# Fitting an antibody to a helical surface of Rad50

The site on this Arcobacteraceae Rad50 sequence posed a mixed chemical problem: its helices placed hydrophobic side chains, which favor burial, among glutamates and lysines, which favor water or an opposite charge. The binder was an antibody Fv. All structures and outcomes were computed, with each effect inferred by comparing predicted interfaces rather than measured.

Target: MITIQMKLKDIIEKIMIPESKTFLNELDEMINNNTSTDDDLEAKKDMEYFLEELQTILKTIDNNQLNDKEAEEIYEKINFMLEMHHNEHLDNEI

Starting binder: VH: EVQLVESGGGLVKPGGSLKLSCAASGFTFSDWPMSWVRQTPEKRLELVAHILAVLGAKYYPDTVKGRFTISRDNAKNTLYLQMSSLKSEDTAMYYCTRDSGELGGLDYWGQGTTLTVSS VL: DIVMTQSHKFMSTSVGDRVSITCKASQDIGSDLAWYQQRPGQSPKLLIYSASSRYTGVPDRFTGSGSGTDFTFTISSVQAEDLAVYYCQQSYDVIGTFGGGTKLEIK

Structure prediction before any mutation:
Amino acid sequence: MITIQMKLKDIIEKIMIPESKTFLNELDEMINNNTSTDDDLEAKKDMEYFLEELQTILKTIDNNQLNDKEAEEIYEKINFMLEMHHNEHLDNEI
Amino acid sequence: EVQLVESGGGLVKPGGSLKLSCAASGFTFSDWPMSWVRQTPEKRLELVAHILAVLGAKYYPDTVKGRFTISRDNAKNTLYLQMSSLKSEDTAMYYCTRDSGELGGLDYWGQGTTLTVSS
Amino acid sequence: DIVMTQSHKFMSTSVGDRVSITCKASQDIGSDLAWYQQRPGQSPKLLIYSASSRYTGVPDRFTGSGSGTDFTFTISSVQAEDLAVYYCQQSYDVIGTFGGGTKLEIK
Repeated sequence: MITIQMKLKDIIEKIMIPESKTFLNELDEMINNNTSTDDDLEAKKDMEYFLEELQTILKTIDNNQLNDKEAEEIYEKINFMLEMHHNEHLDNEI
Repeated sequence: EVQLVESGGGLVKPGGSLKLSCAASGFTFSDWPMSWVRQTPEKRLELVAHILAVLGAKYYPDTVKGRFTISRDNAKNTLYLQMSSLKSEDTAMYYCTRDSGELGGLDYWGQGTTLTVSS
Repeated sequence: DIVMTQSHKFMSTSVGDRVSITCKASQDIGSDLAWYQQRPGQSPKLLIYSASSRYTGVPDRFTGSGSGTDFTFTISSVQAEDLAVYYCQQSYDVIGTFGGGTKLEIK
């Protein structure tokens, strides 16, 4: 049986966290090479807060603090964010 | 300067509903988890709702789960608490609070707004 | 739920005394504990986070210690303005529960 909590944990662990860490590494490279902008520094701060939020959600899944309805709402938001990211790629490719 | 200003408290009959608002200013609201904390007439403190900053995951203690809903509008820098099926034991001062995140603790508190549930 | 217990509801002291307030958690919470001060007619204020770290602007006379289940908040030399109720709160869980409070009375 695959629960919504298992789907949510999976997408967070396998997609959201790795992609966020990859983005942070790219920002860190720009900072270390003195090619970063003020926008890049703000993006780093925002992504660090987002990673903290993802870890909190994982902890609350493990502690059975997130019921089916709450987990579905978060899962839908994540899929919406991924859909928007995909649409931005399509727009840029055109 | 960080400011949190609650509004919407009042007198409500048992079984009624009320929505609280909290206007936030002086910080980047969208970066911070937020909570509602109530203080009973006996001076006991209880966190009754917590909401995360970006994904908006919502958490409640069993005392209010199913009756209270926390929400936020990051574009308006506003936190909300929708309360329904109110009971006399919900009578309290309700505080809007900012969660300090990694530091641990509620580092800013509003002045509070009073809910009285009485016949 | 993690139950936070402050065994003394009231404590009486004099200006210049050292006073300690205790808080016990029903399970190991590491160092995830905060202390708040609430003066009469005011909202609570964060004094200590992570068991022992003073929040910005908090005087040196306020200290926190402990880890695991047993925590202590100490005022090294009580002043008249320290008349307040002091609360602990665990920050280990996403729903951070509070102790019942300890009212410090100054003679």

H: and L: mark the binder's heavy and light chains, each numbered sequentially; unprefixed residues belong to the target. Each variant was built from and compared with the reference, the best design up to that point.

## 1. H:Gly101 and H:Leu106

H: glycine 101 to proline with H: leucine 106 to methionine: probably a better binder. Position 101 only grazed Glu52 before and after, and position 106 made no lasting contact. Neighboring H:Glu102 lost a backbone hydrogen bond to Glu52 but also escaped its negative charge, so reduced repulsion may have helped. The pair became part of the reference.

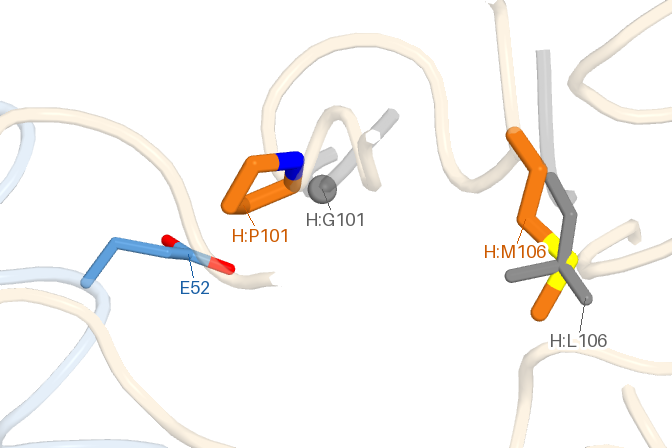
H: glycine 101 to proline and H: leucine 106 to methionine near Glu52, with old side chains gray, new ones orange and target residues blue. Each close-up shows one of several predicted models, with close polar atoms joined by dashes; a bond that most other predictions lack is treated as absent in the text.

## 2. H:Leu55

Following H: leucine 55 to isoleucine, the binder was predicted to bind far less tightly. This CDR-H2 leucine had nestled against Phe50, Glu53, Ile57, Ile74 and Ile78, whereas the variant could not be placed reliably. Isoleucine is equally hydrophobic but branches nearer the backbone, suggesting that shape mattered.

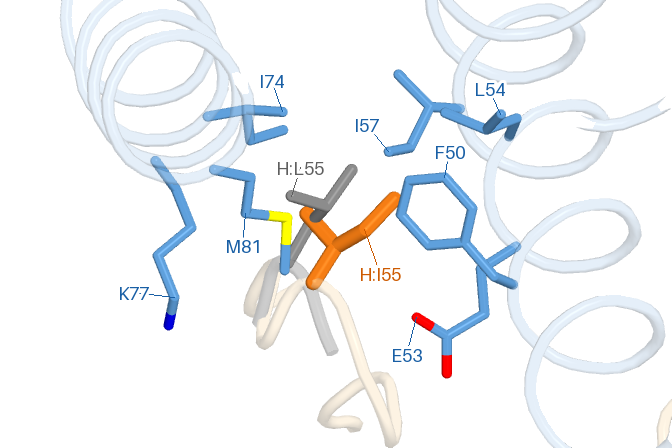
H: leucine 55 to isoleucine among Phe50, Ile57 and Ile74.

## 3. L:Asp93

Put simply, L: aspartate 93 to glutamine made the binder stick much less tightly in the prediction. The CDR-L3 aspartate had hydrogen-bonded to Gln65, while glutamine merely brushed Gln65 and Lys59. The longer, neutral side chain apparently could not reproduce that bond.

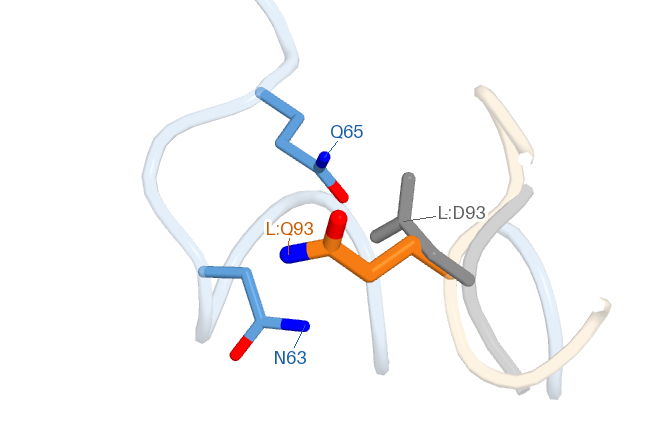
L: aspartate 93 to glutamine beside Asn63 and Gln65.

## 4. H:Leu52 and H:Leu55

Next came H: leucine 52 to valine with H: leucine 55 to isoleucine. Relative to the reference, predicted affinity was greatly lowered. The shorter H:Val52 kept Glu53 but lost Thr56 and Ile57. H:Ile55 gained Leu54 but lost Ile74 and Ile78, and H:Tyr59 stopped hydrogen-bonding to Thr60. Isoleucine had already been costly alone, so valine's share was unclear.

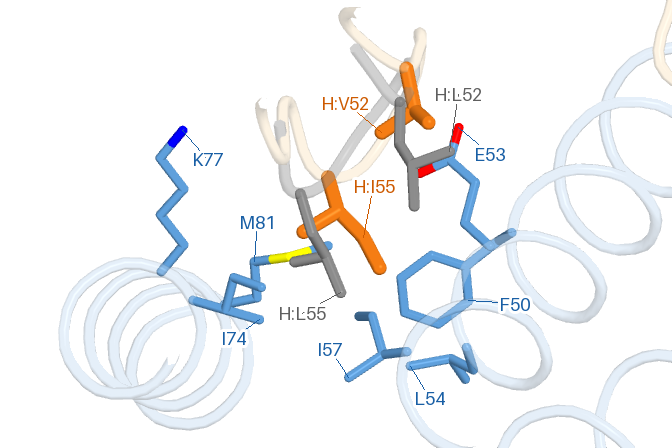
H: leucine 52 to valine and H: leucine 55 to isoleucine near Phe50, Glu53 and Ile57.

## 5. H:Glu102

H: glutamate 102 to aspartate: probably a better binder. Both acids, in CDR-H3, made only glancing contact with Tyr49. H:Tyr59 newly leaned against Gln65, but the contacts offered no clear explanation. The aspartate was carried forward.

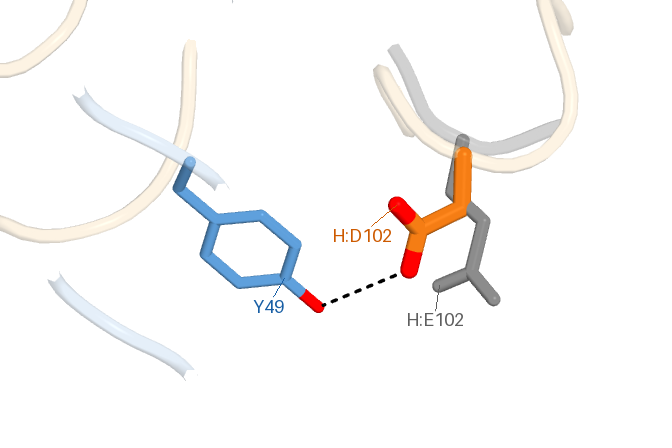
H: glutamate 102 to aspartate beside Tyr49.

## 6. H:Tyr59 and H:Pro101

After H: tyrosine 59 to asparagine with H: proline 101 to arginine, much weaker binding was expected. The tyrosine had hydrogen-bonded to Thr60 and covered Thr60, Gln65 and Leu66; asparagine only skimmed Thr56 and Thr60. H:Arg101 gained contact and a backbone hydrogen bond with Tyr49, but the binder shifted and H:Ala53 lost its bond to Glu53. Neither replacement could be singled out here.

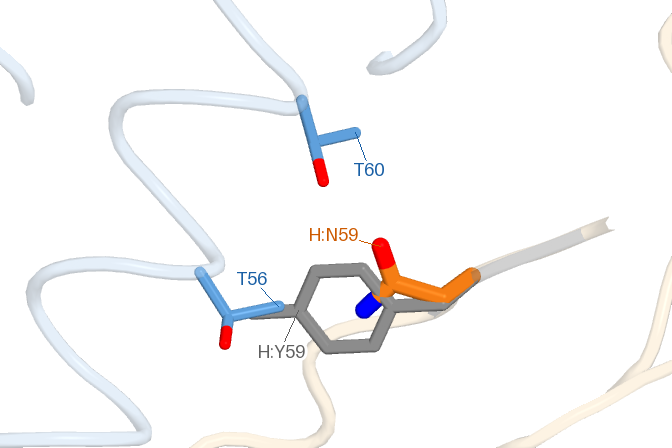
H: tyrosine 59 to asparagine near Thr56 and Thr60, with the old binder overlaid on the new pose.

## 7. H:Leu55

In short, H: leucine 55 to valine left the modelled binder clinging far less tightly. No dependable binding position emerged. Valine shares isoleucine's early branch and is shorter, so it probably could not reach Ile74 and Ile78 as leucine had.

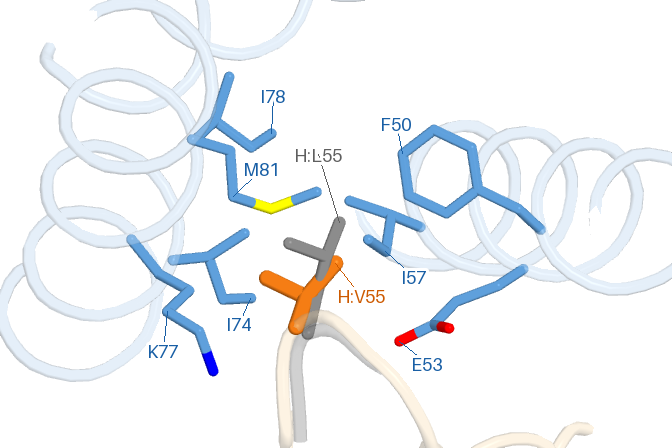
H: leucine 55 to valine among Phe50, Ile57, Ile74 and Ile78.

## 8. H:Gly56

With H: glycine 56 to glutamate, computed affinity was raised. Glycine had scarcely met Glu53, whereas glutamate lay along Lys77 and formed a salt bridge with it. H:Lys65 also paired with Glu70, although H:Val54 lost a backbone bond to Lys77. Charge pairing beside the hydrophobic patch plausibly explained the gain, and this variant became the reference.

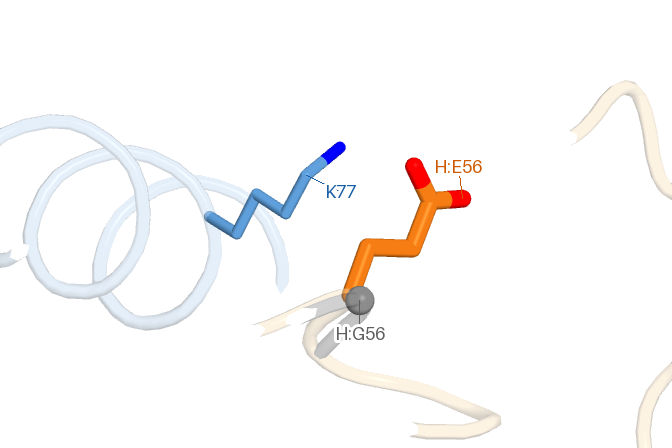
H: glycine 56 to glutamate beside Lys77.

## 9. H:Asp31 and H:Leu55

H: aspartate 31 to threonine with H: leucine 55 to phenylalanine: probably a neutral change. In CDR-H1, threonine removed a like-charge encounter with Asp46 but made little contact. Phenylalanine kept leucine's partners and added Glu53, Leu54 and Met81, while H:Val54 lost Met81 and H:Ala57 lost Ile57. Gains and losses may have cancelled, and the reference stood.

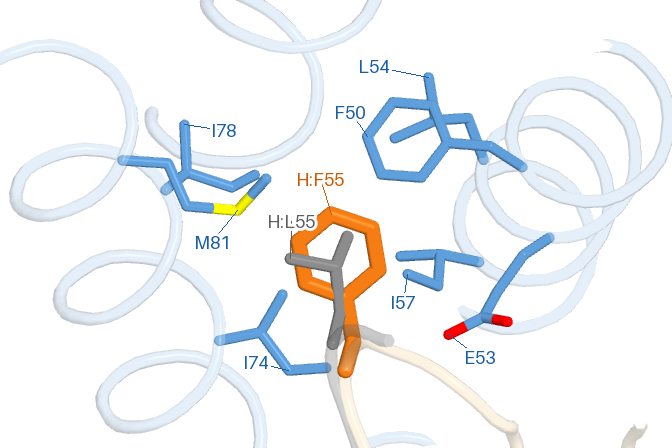
H: leucine 55 to phenylalanine among Phe50, Leu54, Ile78 and Met81.

## 10. H:Tyr59

Following H: tyrosine 59 to asparagine, now alone, the binder was predicted to hold the target far less tightly. Its placement became uncertain. Asparagine can form hydrogen bonds, but presumably lacked the reach and ring surface that tyrosine had offered Thr60, Gln65 and Leu66. This replacement could have accounted for the loss in variant 6.

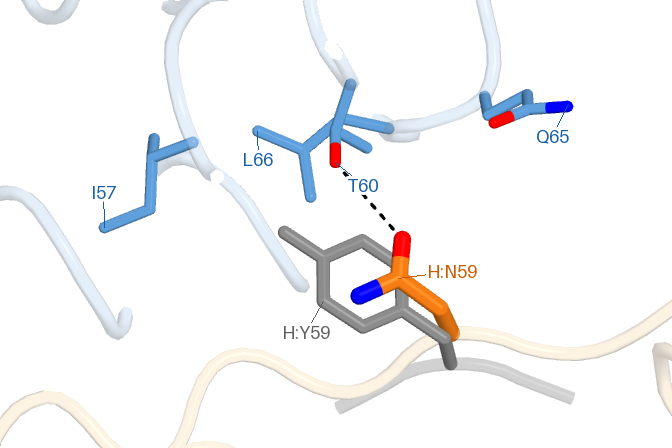
H: tyrosine 59 to asparagine near Thr60, Gln65 and Leu66.

## 11. H:Leu55

Simply put, H: leucine 55 to lysine made the binder adhere much more weakly in the model. No trustworthy complex resulted. Lysine had the length, but would have brought a positive charge into the hydrophobic patch and close to Lys77, both likely penalties.

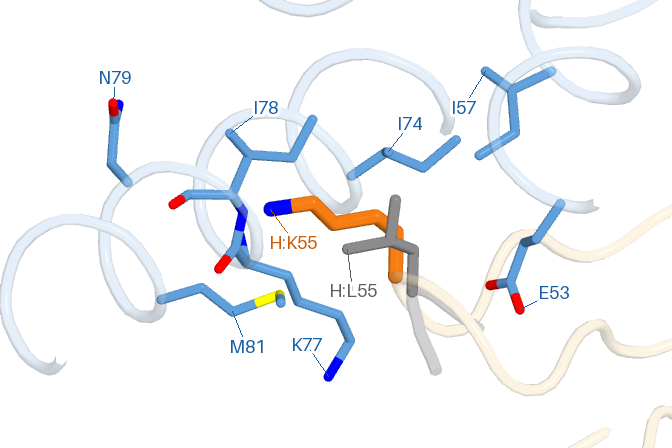
H: leucine 55 to lysine near Ile74, Lys77 and Ile78, with the variant overlaid on the earlier pose.

## 12. H:Asp31 and H:Lys58

The next pair was H: aspartate 31 to lysine and H: lysine 58 to tyrosine. Predicted affinity rose. H:Lys31 turned repulsion from Asp46 into salt bridges with Glu42 and Asp46. H:Tyr58 rested against Glu70 and Glu73, which lysine had hardly reached, and hydrogen-bonded to Glu73. H:Asp102 also paired with Lys45, while H:Lys65 parted from Glu70. Either replacement could have contributed, and both entered the reference.

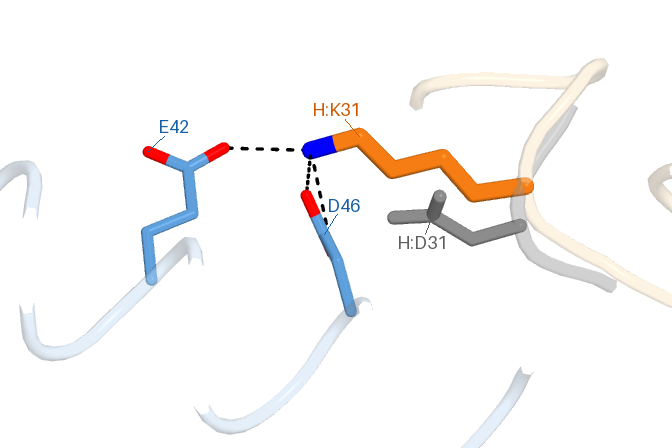
H: aspartate 31 to lysine beside Glu42 and Asp46.

## 13. H:Val54

H: valine 54 to proline: probably a worse binder. Proline kept the contact with Phe50 but lost Met81 and the backbone hydrogen bond to Glu53. Proline has no backbone NH to donate, which likely explained some of the cost.

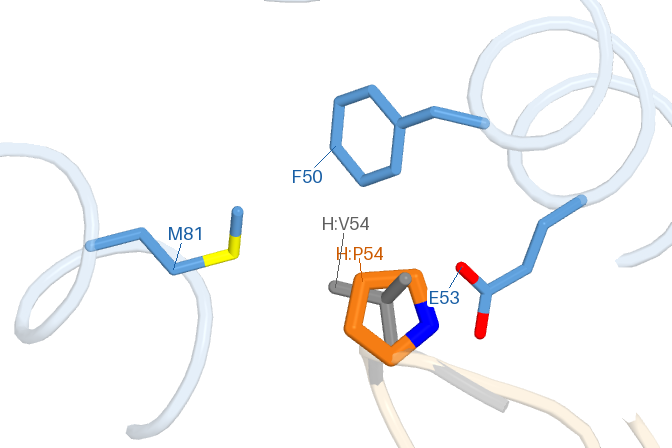
H: valine 54 to proline near Phe50, Glu53 and Met81.

## 14. H:Leu55 and H:Tyr59

After H: leucine 55 to phenylalanine with H: tyrosine 59 to isoleucine, far looser binding was predicted. Phenylalanine again spread across the hydrophobic patch. Isoleucine gave up the Thr60 hydrogen bond and Leu66 contact, and H:Tyr58 lost its bond to Glu73. Since variant 9 had tolerated phenylalanine, losing the tyrosine was the likelier cause, though unproven.

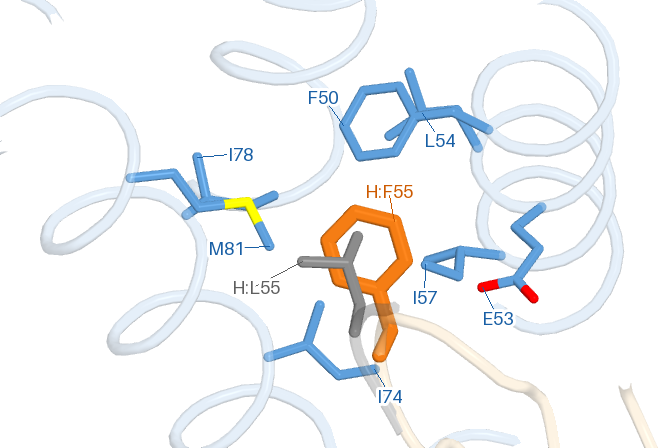
H: leucine 55 to phenylalanine among Phe50, Ile57, Ile74 and Met81.

## 15. L:Tyr92

In plain terms, L: tyrosine 92 to aspartate left the binder sticking about as before in the prediction. The backbone hydrogen bond to Lys59 survived, and a salt bridge replaced the ring's contact with that lysine. The exchange seemed even, and the reference kept tyrosine.

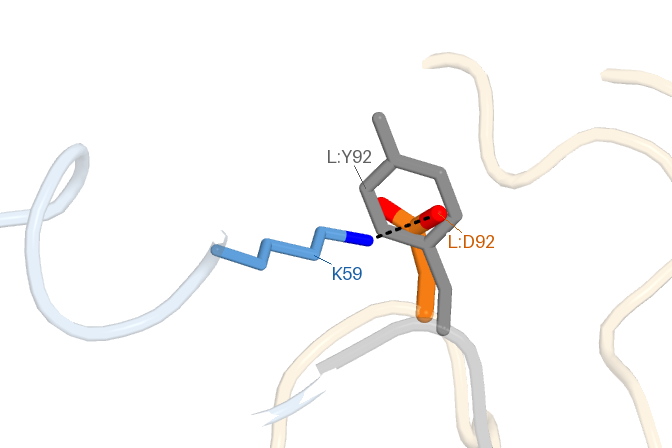
L: tyrosine 92 to aspartate beside Lys59.

## 16. H:Ala57 and L:Tyr92

With H: alanine 57 to tryptophan and L: tyrosine 92 to phenylalanine, expected affinity was sharply lowered. The variant found no convincing placement. Alanine had sat against Ile57 and Ile74, probably leaving little room for tryptophan. Crowding there seemed likelier than harm from removing a hydroxyl at the tolerant position 92, but neither replacement was tested alone.

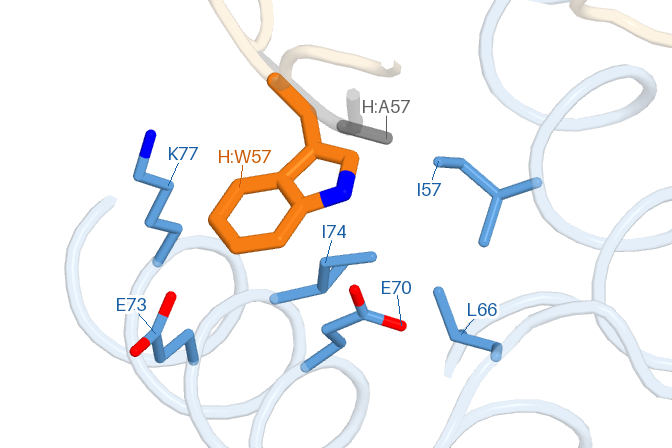
H: alanine 57 to tryptophan near Ile57, Leu66 and Ile74.

## 17. L:Val94

L: valine 94 to tyrosine: probably a much worse binder. Valine had fitted against Thr60, and with tyrosine the complex could not be modelled with confidence. The large ring may have crowded the spot where H:Tyr59 also met Thr60.

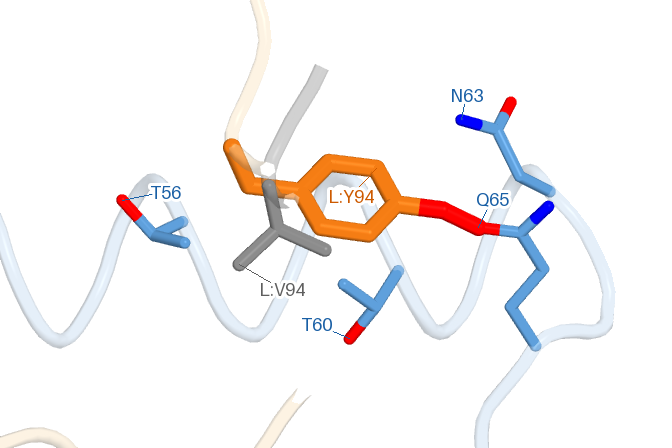
L: valine 94 to tyrosine near Thr56, Thr60 and Gln65.

## 18. H:Leu55

Following H: leucine 55 to glycine, the binder was expected to bind far less tightly. Its position on the target was unresolved. Removing the side chain presumably left Phe50, Ile57, Ile74 and Ile78 uncovered and made the loop more flexible.

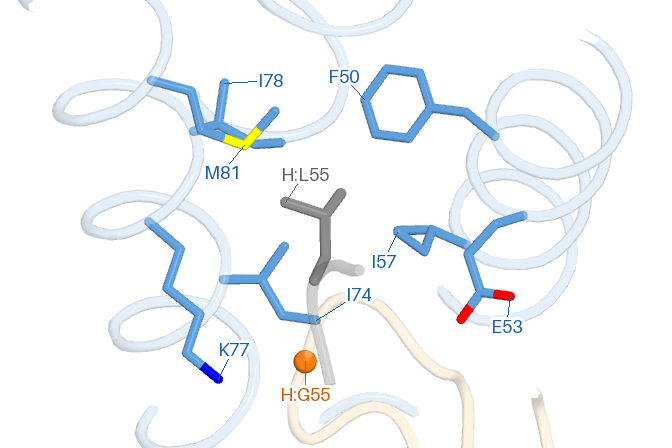
H: leucine 55 to glycine among Phe50, Ile57, Ile74 and Ile78.

## What the predictions favored

Variant 12 was the best overall, predicted to bind far more tightly than the starting design through a confidently modelled interface. It carried H:Lys31, H:Glu56, H:Tyr58, H:Pro101, H:Asp102 and H:Met106.

Final binder: VH: EVQLVESGGGLVKPGGSLKLSCAASGFTFSKWPMSWVRQTPEKRLELVAHILAVLEAYYYPDTVKGRFTISRDNAKNTLYLQMSSLKSEDTAMYYCTRDSPDLGGMDYWGQGTTLTVSS VL: DIVMTQSHKFMSTSVGDRVSITCKASQDIGSDLAWYQQRPGQSPKLLIYSASSRYTGVPDRFTGSGSGTDFTFTISSVQAEDLAVYYCQQSYDVIGTFGGGTKLEIK

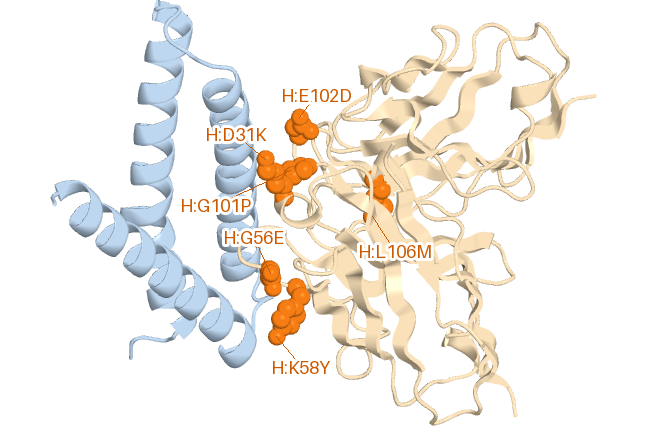
The final complex, with the target pale blue, the binder pale orange and side chains differing from the start as orange spheres.

CDR-H2 carried the core of the interface. The predictions favored leucine at H:55, or possibly phenylalanine, against Phe50, Ile57, Ile74 and Ile78. Around it, the best design retained H:Leu52, a small H:Ala57, and backbone bonds from H:53 to H:55 with Glu53. H:Tyr59 and compact L:Val94 suited Thr60, and L:Asp93 suited Gln65, while L:92 accepted tyrosine or aspartate.

At the rim, the predictions favored complementary partners: H:Glu56 for Lys77, H:Asp102 near Lys45 and, as a pair, H:Lys31 for Glu42 and Asp46 with H:Tyr58 for Glu73. They argued against short, early-branching or positively charged residues at H:55, proline at H:54, giving up H:Tyr59 or L:Asp93, and bulky rings at L:94 and probably H:57.